# Interface notes: a minibinder on a DUF4303 domain

The surface covered here is mixed. Aromatic side chains sit near its middle, with hydrophobic residues, several acids and exposed backbone around them. The target is a DUF4303 domain-containing protein from Planctomycetaceae, and the binder is a 79-residue minibinder. All structures and binding changes below are a model's predictions; none has been observed in an experiment.

Target sequence: MPELPWAEIRDSLMNAIRDALPLQVRKAAGERIAGLGLHIDAYYGSAGLYLLPESAAHKLDADALDNIGDWPISTDWVLSDDHSQAFSAHWKSWEDWFSTHRDDITDEQDSQRGLLRIACEAIQRLENAGLFDGVPKTEDFKIIIQEHDEPTALGVERYRQFVRTGLVRCDGDP

Starting binder sequence: MSENERLAYRIAHELDDQYDVGSPFLAMRLAAGAVRKFLALGGKASREELYEIVESVAEKYDIDVDPEAIDHVVRRLSR

The two are predicted to dock like this:
Amino acid sequence: MPELPWAEIRDSLMNAIRDALPLQVRKAAGERIAGLGLHIDAYYGSAGLYLLPESAAHKLDADALDNIGDWPISTDWVLSDDHSQAFSAHWKSWEDWFSTHRDDITDEQDSQRGLLRIACEAIQRLENAGLFDGVPKTEDFKIIIQEHDEPTALGVERYRQFVRTGLVRCDGDP
Amino acid sequence: MSENERLAYRIAHELDDQYDVGSPFLAMRLAAGAVRKFLALGGKASREELYEIVESVAEKYDIDVDPEAIDHVVRRLSR
Repeated sequence: MPELPWAEIRDSLMNAIRDALPLQVRKAAGERIAGLGLHIDAYYGSAGLYLLPESAAHKLDADALDNIGDWPISTDWVLSDDHSQAFSAHWKSWEDWFSTHRDDITDEQDSQRGLLRIACEAIQRLENAGLFDGVPKTEDFKIIIQEHDEPTALGVERYRQFVRTGLVRCDGDP
Repeated sequence: MSENERLAYRIAHELDDQYDVGSPFLAMRLAAGAVRKFLALGGKASREELYEIVESVAEKYDIDVDPEAIDHVVRRLSR
């Protein structure tokens, strides 16, 4: 069974984030950033970058603070060729893999875990390279890496747990 | 997530659930591509223009889509 080109997908995601981040920060109009979110959808093959400006952090209710889809600053990657560019070099390989294995719950879960792992790796490599150093941040700045339709608690802790352990937790793990 | 992104996800779900467009990936590309082109026209298009948009997206991604699926996307964008 051919493996997905995880390293190439990760590098494409890193490039997409690097290219998008300055515009997203400019949308915050000089506010400090309370959160950075990366939304991943393994089923539809999509991603989105989100920012939580400090003013919104004071206005959103508790559920929305941890659900990055509710945050006011986002890329429109789904509606742009940038969504296609983040995965475009590999979307045919991903589709062929998914079509072959979609009825095998173990393989589907491995695909979800793999995508979440390279998402965490992408953010970690960018953070280590200093990409986020110039972003003005609140004291409780958080990074959420969230899969579509999962309990929000998993996304809230995922990056910190990955940095600490090298492992990702997925919906359905013990 | 913007309201237009939510619309694209909703159309993709309907295509994946109710029609045979080949895969969830293709359903998303058809839905998102159609929404994007519709918005590029200012959110105003005749039914014939909407058919042309949806058909052009299906051709771009080599999607063998039934006319009923095309009709569905056109109806969603007509509202």

The binder's first loop and helix 1 run along the target's G69, D70, D76 and L79, then reach Y43 and Y44. Its helix 2 covers the same two tyrosines, the W94 and E95 region, and V78, L79 and D81. Each mutant below is compared with the working design, which at first is the starting binder.

## Y43, Y44 and the W94 side

The first mutant carries P24E and M28E, both in the binder's helix 2. It is predicted to diminish binding greatly, so the working design stays as it is. Before the change, P24 rests on the target's Y43, Y44 and F98, and M28 on Y44. With both glutamates in place, the model finds no placement it can trust. A likely reason is that two charged side chains replace hydrophobic ones against an aromatic surface.

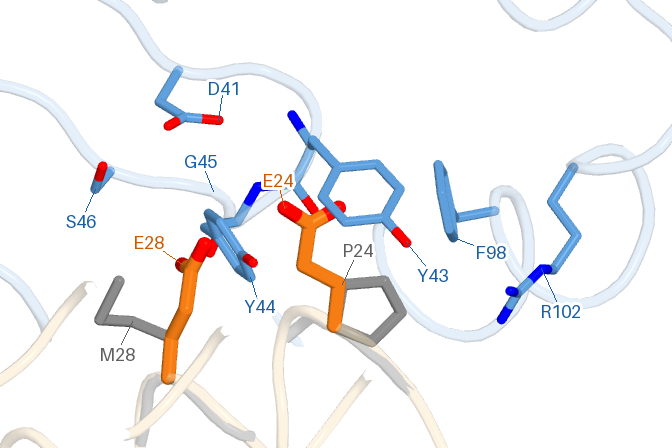
Close-up of P24E and M28E laid onto the earlier design's pose, with the old side chains gray, the new ones orange and the target's D41, Y43, Y44, G45, S46, F98 and R102 blue. Only one of the repeated predictions is pictured each time, with dashes for its possible hydrogen bonds; the discussion ignores those that don't recur across predictions.

Next come E5M and A8V in helix 1 with F25P in helix 2. The modelled interaction gets much weaker, and the three substitutions are dropped. The binder's E5 lies close to the target's D76, an acid beside an acid, and also touches V78 and L79. M5 removes that charge and contacts D76, W77 and V78. V8, like A8, makes only slight contact. F25 covers Y43, Y44, G45, W94 and E95, whereas P25 meets F98 and S99. The whole binder shifts, and R36 loses its salt bridge with the target's D81. That loss may explain part of the drop, but the trial cannot assign blame to one substitution.

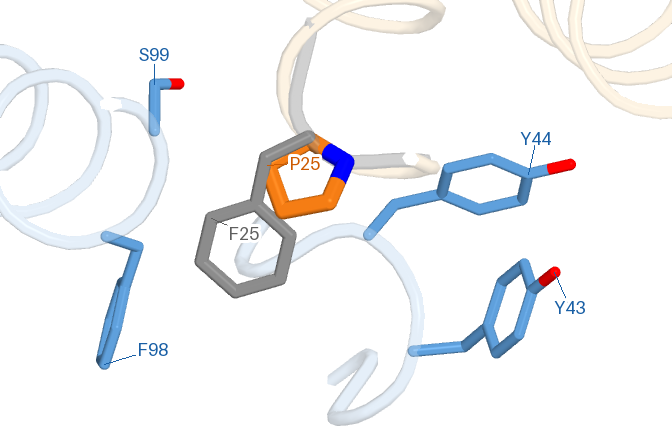
Close-up of F25P, with the old binder laid onto the new pose and the target's Y43, Y44, F98 and S99 drawn.

A12N and H13D in helix 1 are now combined with L26V in helix 2. Binding is predicted to fall sharply, and nothing is carried forward. In the working design A12 packs against the target's Y44, H13 only grazes it, and L26 touches W91 and E95. The mutant has no reliable modelled position, so its contacts cannot be compared. One possible reason is the polar asparagine replacing a small hydrophobic residue against Y44.

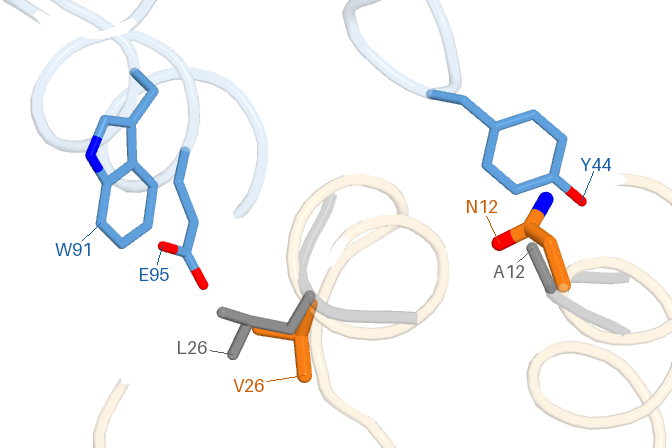
Close-up of L26V and A12N laid onto the earlier design's pose, with the target's Y44, W91 and E95 drawn.

F25P returns, this time with D66E, a substitution in a binder loop. This mutant too is predicted to diminish binding by a large margin, and the starting binder remains the working design. P25 keeps contact with the target's Y44, W94 and E95 but gives up Y43 and G45. Position 66 has no lasting contact with the target before or after. The smaller proline covers less of the surface than phenylalanine, which may contribute to the loss.

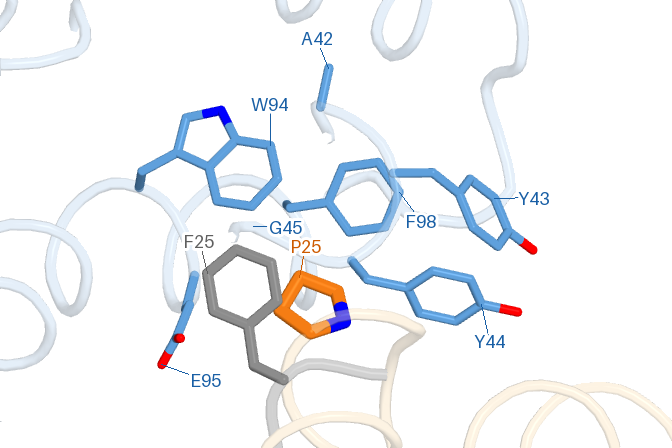
Close-up of F25P, with the target's A42, Y43, Y44, G45, W94, E95 and F98 drawn.

## Both helices around Y44

E5M, H13D and F25P are made together on the starting binder. The modelled interaction gets stronger, and all three substitutions enter the working design. M5 keeps the contacts of E5 with the target's D76, V78 and L79 without placing a negative charge beside D76. D13 packs on Y44 and hydrogen-bonds to it, through its backbone as well as its side chain. P25 now meets Y44, F98 and R102. Elsewhere, the binder's Y9 gains a hydrogen bond to the target's D41, and R29 packs on E95. Relief of the like charge is a plausible contributor, though E5M also appeared in a losing mutant, so the combination matters.

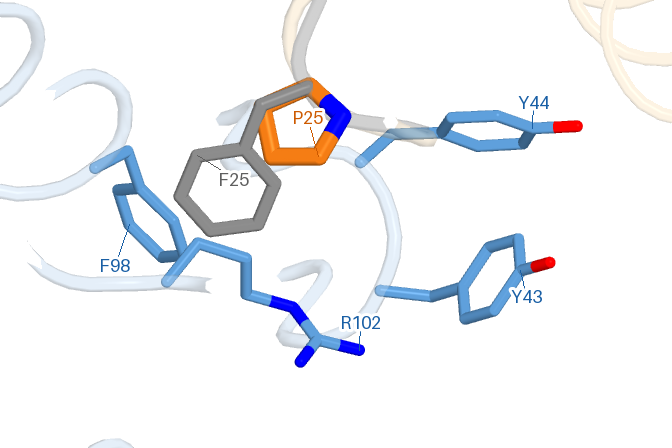
Close-up of F25P, with the old binder laid onto the new pose and the target's Y43, Y44, F98 and R102 drawn.

S23T, in the loop before helix 2, is paired with M28L in that helix. The predicted binding is weaker, though not drastically, and both substitutions are left out. S23 lightly touches the target's D103, and T23 has no steady contact. L28 keeps the packing on Y44 and adds V78. Meanwhile R29 no longer packs on E95, nor V35 on L79. Those losses may outweigh the small gain at position 28, but the two substitutions cannot be separated.

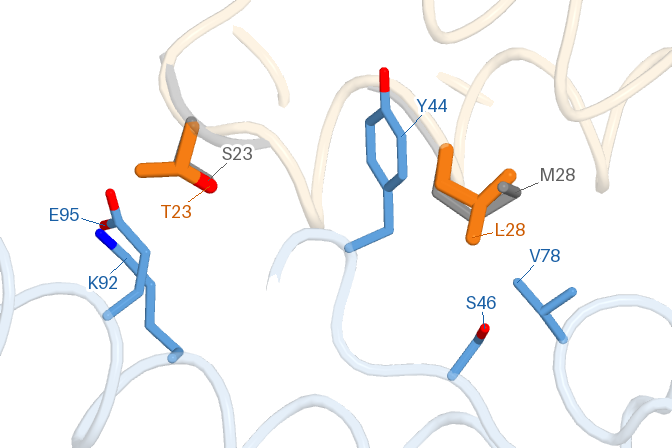
Close-up of M28L and S23T, with the old binder laid onto the new pose and the target's Y44, S46, V78, K92 and E95 drawn.

In helix 1, D13F and D16V replace two acids with hydrophobic residues. This is predicted to diminish binding severely, and the working design keeps both aspartates. D13 hydrogen-bonds to the target's Y44 through backbone and side chain, while D16 hydrogen-bonds to Y43 and packs on it. The model cannot place the mutant with confidence. Since neither new side chain can form a hydrogen bond, the lost polarity is a reasonable explanation.

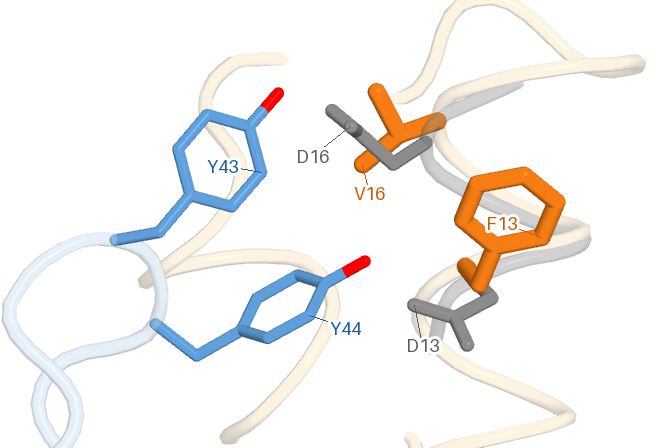
Close-up of D13F and D16V laid onto the earlier design's pose, with the target's Y43 and Y44 drawn.

## D81, D76 and the neighboring tyrosine contacts

R36K, in helix 2, is joined by V65A in a loop. The pair is predicted to boost binding, and both substitutions are carried forward. R36 packs on the target's L79. K36 does so too, and also reaches D81 with a salt bridge. Position 65 makes no lasting contact in either version. The gained pairing of opposite charges is a likely reason, although arginine carries the same charge as lysine and the contacts do not show what V65A contributes.

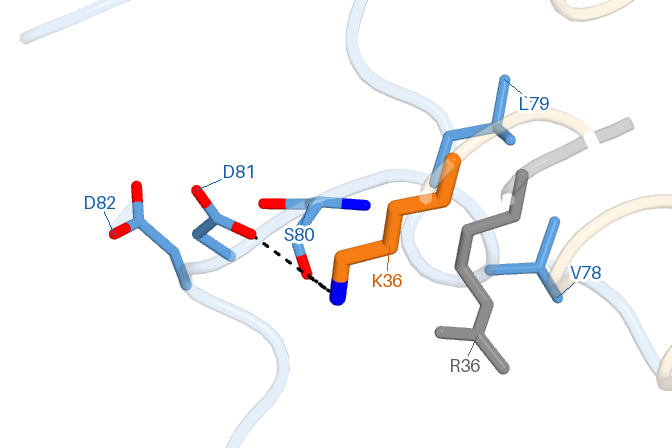
Close-up of R36K, with the target's V78, L79, S80, D81 and D82 drawn.

M5E and K36R restore two side chains of the starting binder. The modelled interaction becomes much weaker, so M5 and K36 stay. E5 packs on the same target residues as M5, namely D76, V78 and L79, but again sets a negative charge near D76. R36 keeps the salt bridge with D81 and loses contact with L79. The side chain of R29 also loses its hydrogen bond to the backbone of G45. The renewed like charge may be part of the cause, with position 36 as a second candidate.

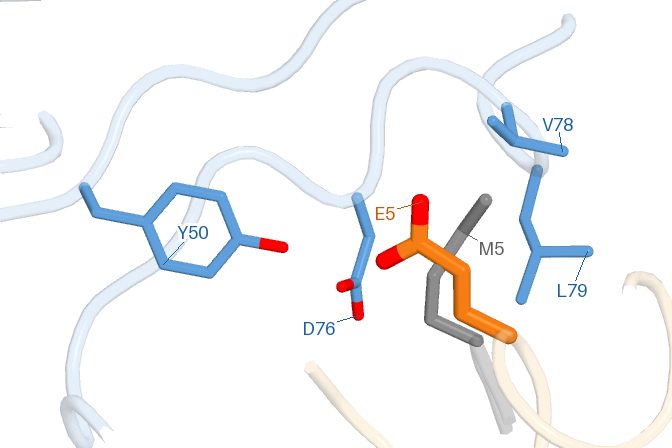
Close-up of M5E, with the target's Y50, D76, V78 and L79 drawn.

Two phenylalanines follow, R6F in helix 1 and P24F in helix 2. Binding is predicted to drop heavily, and neither is kept. R6 has only a light contact with the target's G69, while P24 packs on Y43, Y44 and F98. No dependable pose emerges for the mutant. Phenylalanine is hydrophobic, as proline is, so its larger size at position 24 may be the difficulty, but R6F could be responsible instead.

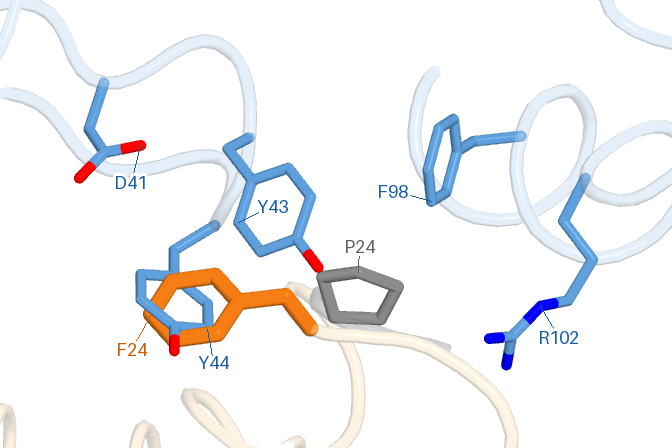
Close-up of P24F laid onto the earlier design's pose, with the target's D41, Y43, Y44, F98 and R102 drawn.

Y9Q in helix 1 and A32L in helix 2 are tested together. The computed binding is far weaker, and the working design does not change. Y9 hydrogen-bonds to the target's D41 and S46 and packs on D41, Y44 and H148. A32 packs on V78. The mutant's position is too uncertain to give new contacts. Glutamine has no aromatic ring to replace that of tyrosine, which may matter here, while the share due to the larger leucine is unknown.

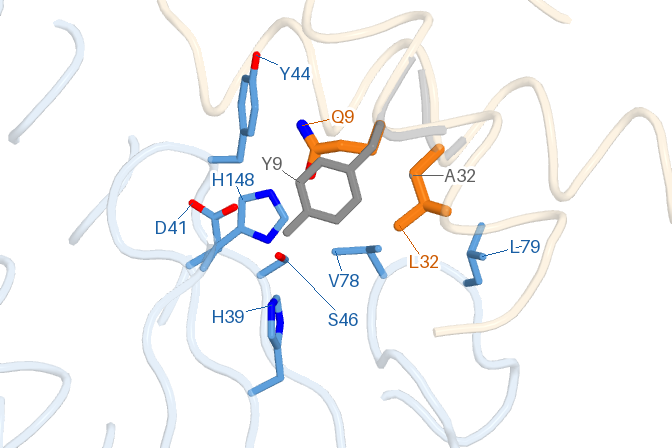
Close-up of Y9Q and A32L laid onto the earlier design's pose, with the target's H39, D41, Y44, S46, V78, L79 and H148 drawn.

## The first loop at G69, and helix 2 from E95 to D81

M1G in the first loop is combined with L26V in helix 2. The modelled interaction weakens greatly, and both are rejected. M1 packs on the target's G69 and shares a backbone-to-backbone hydrogen bond with it. G1 instead lies lightly against S74 and D76. L26 just grazes S99, and V26 has no steady contact. P24 gains R102, but A12 loses its backbone hydrogen bond to Y44, and the side chain of R29 loses its bond to the backbone of G45. Glycine has no side chain with which to replace methionine's packing, a probable part of the loss.

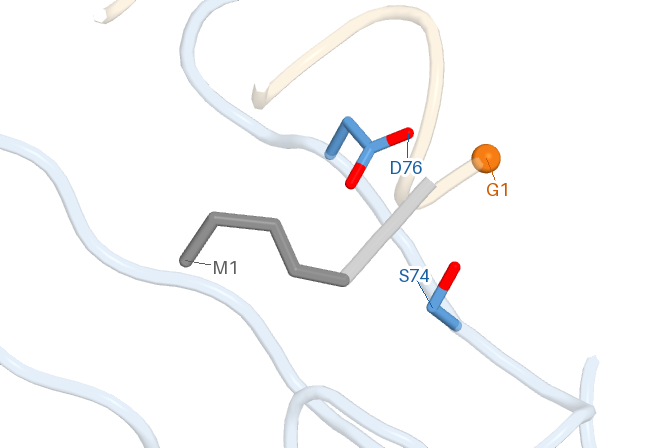
Close-up of M1G, with the old binder laid onto the new pose and the target's S74 and D76 drawn.

M1E is then paired with R29Q in helix 2. This is predicted to diminish binding by a wide margin, leaving the working design intact. M1 has the G69 contacts just described. R29 packs on the target's E95, forms a salt bridge with it, and hydrogen-bonds through its side chain to the backbone of G45. The mutant cannot be placed reliably. Glutamine is neutral and cannot form that salt bridge, which may explain some of the damage; M1E may explain the rest.

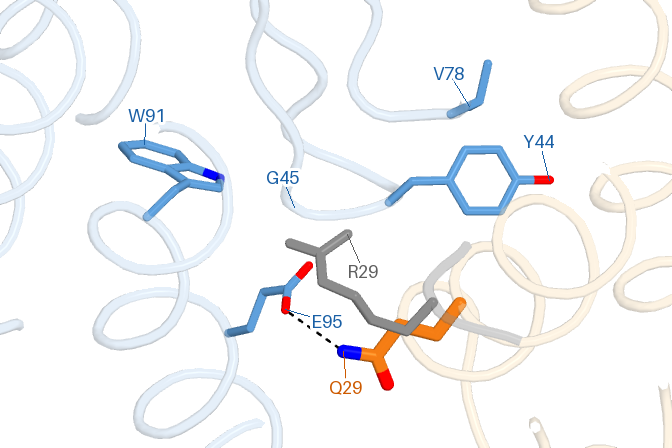
Close-up of R29Q, with the target's Y44, G45, V78, W91 and E95 drawn.

S2T in the first loop joins A32P and K36E in helix 2. Predicted binding falls far below that of the working design, and all three substitutions are discarded. S2 lightly touches the target's S74 and L79, A32 packs on V78, and K36 packs on L79 and D81 while forming a salt bridge with D81. The model offers no trustworthy pose for the mutant. K36E reverses the charge facing D81, a likely source of trouble, though the other two changes may add to it.

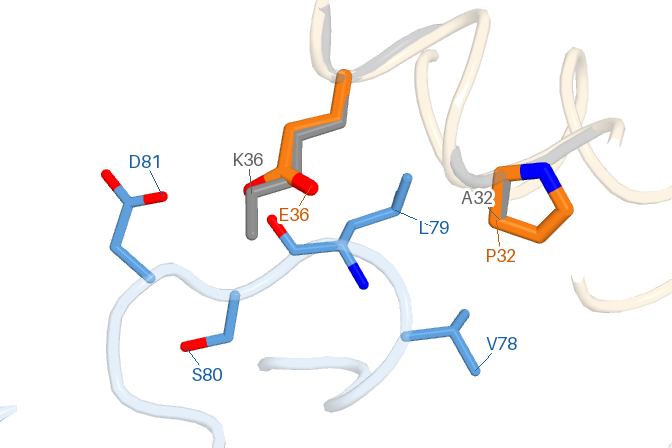
Close-up of K36E and A32P laid onto the earlier design's pose, with the target's V78, L79, S80 and D81 drawn.

## Y44, then the ends of the two helices

R10A in helix 1 and A27I in helix 2 change two positions without steady target contacts. Together they are predicted to boost binding, and both join the working design. A10 still touches nothing lasting, but I27 packs on the target's Y44. The side chain of R6 gains a hydrogen bond to the backbone of G69, and P24 gains contact with R102. D13 gives up its packing on Y44. The larger hydrophobic side chain at position 27 is a plausible reason for the improvement, while the effect of R10A remains open.

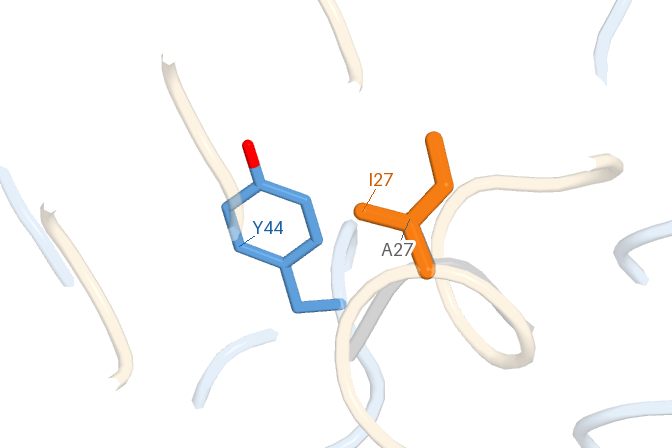
Close-up of A27I, with the target's Y44 drawn.

S2Q, M5Y and R6H rework the start of the binder. The modelled interaction gets much weaker, and none of the three is retained. The side chain of Q2 hydrogen-bonds to the backbone of the target's P72. Y5 hydrogen-bonds to H39 and H148 and packs on H39, but leaves D76, V78 and L79. H6 brushes D70 and loses the bond that R6 makes to the backbone of G69. M1 loses its backbone pairing with G69, and K36 its packing and salt bridge with D81. The new polar contacts apparently do not make up for these losses.

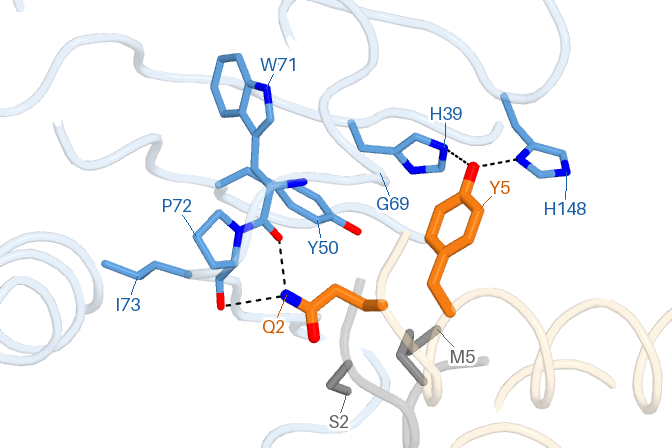
Close-up of M5Y and S2Q, with the target's H39, Y50, G69, W71, P72, I73 and H148 drawn.

D16S in helix 1 is made with K36A in helix 2. Binding is predicted to decline steeply, so D16 and K36 remain. S16 keeps a hydrogen bond to the target's Y43 but not the packing. A36 touches V78 and loses both L79 and D81. S2 gains a hydrogen bond to D76, and S23 packs on R102. M5 turns to W77, losing V78 and L79, and M1 stops packing on G69. Uncharged alanine cannot keep the salt bridge with D81, which is one likely reason.

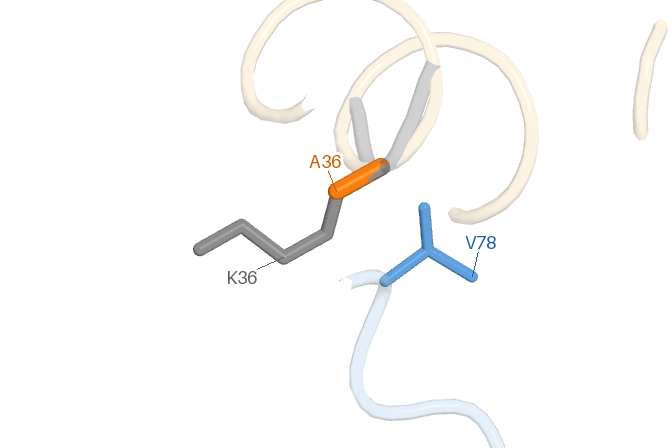
Close-up of K36A, with the old binder laid onto the new pose and the target's V78 drawn.

## The complete interface

The best design is therefore the working design that gained R10A and A27I. It also carries E5M, H13D, F25P, R36K and V65A, and its predicted binding is far stronger than that of the starting binder.

Final binder sequence: MSENMRLAYAIADELDDQYDVGSPPLIMRLAAGAVKKFLALGGKASREELYEIVESVAEKYDIDADPEAIDHVVRRLSR

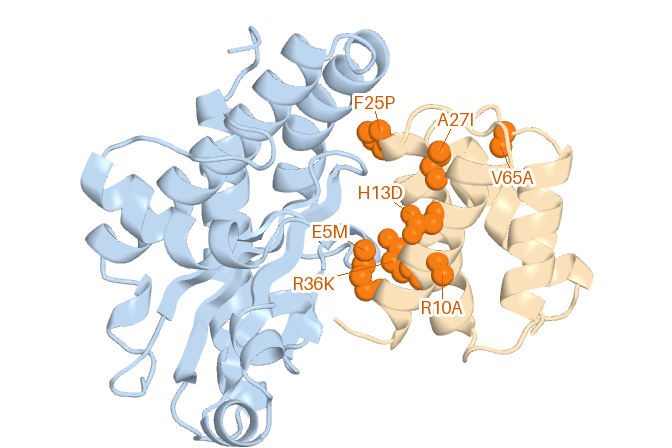
The whole final complex, with the target pale blue, the binder pale orange and the side chains that differ from the start shown as orange spheres.

## What this target wants from a binder

The predictions favor a hydrophobic cover over the target's Y43 and Y44, made in the best design by P24, P25, I27 and M28. Glutamate at positions 24 and 28 together fares badly, and so does phenylalanine at 24 alongside R6F. P25 helps only in some company: it appears in two losing mutants before it appears in a winning one.

Helix 1 needs polar groups beside that cover. Y9 bonds to the target's D41 and S46, D13 to Y44, and D16 to Y43. Serine at 16 keeps a bond to Y43, yet its mutant still loses, with K36A as a possible cause.

Near the target's acids, charge deserves the most care. The predictions favor uncharged M5 beside D76, R29 opposite E95 and K36 opposite D81. Acids at positions 5 and 36 are best avoided, as is loss of the positive charge at 29 or 36. Charge is not the whole story, because the mutant with R36 keeps the D81 salt bridge and still falls behind, though M5E came with it.

At the edges, M1 holds G69, and small A32 fits against V78. Every replacement tried at either position belongs to a losing mutant, but always with other changes, so these two preferences are suggestive and would need single substitutions to settle.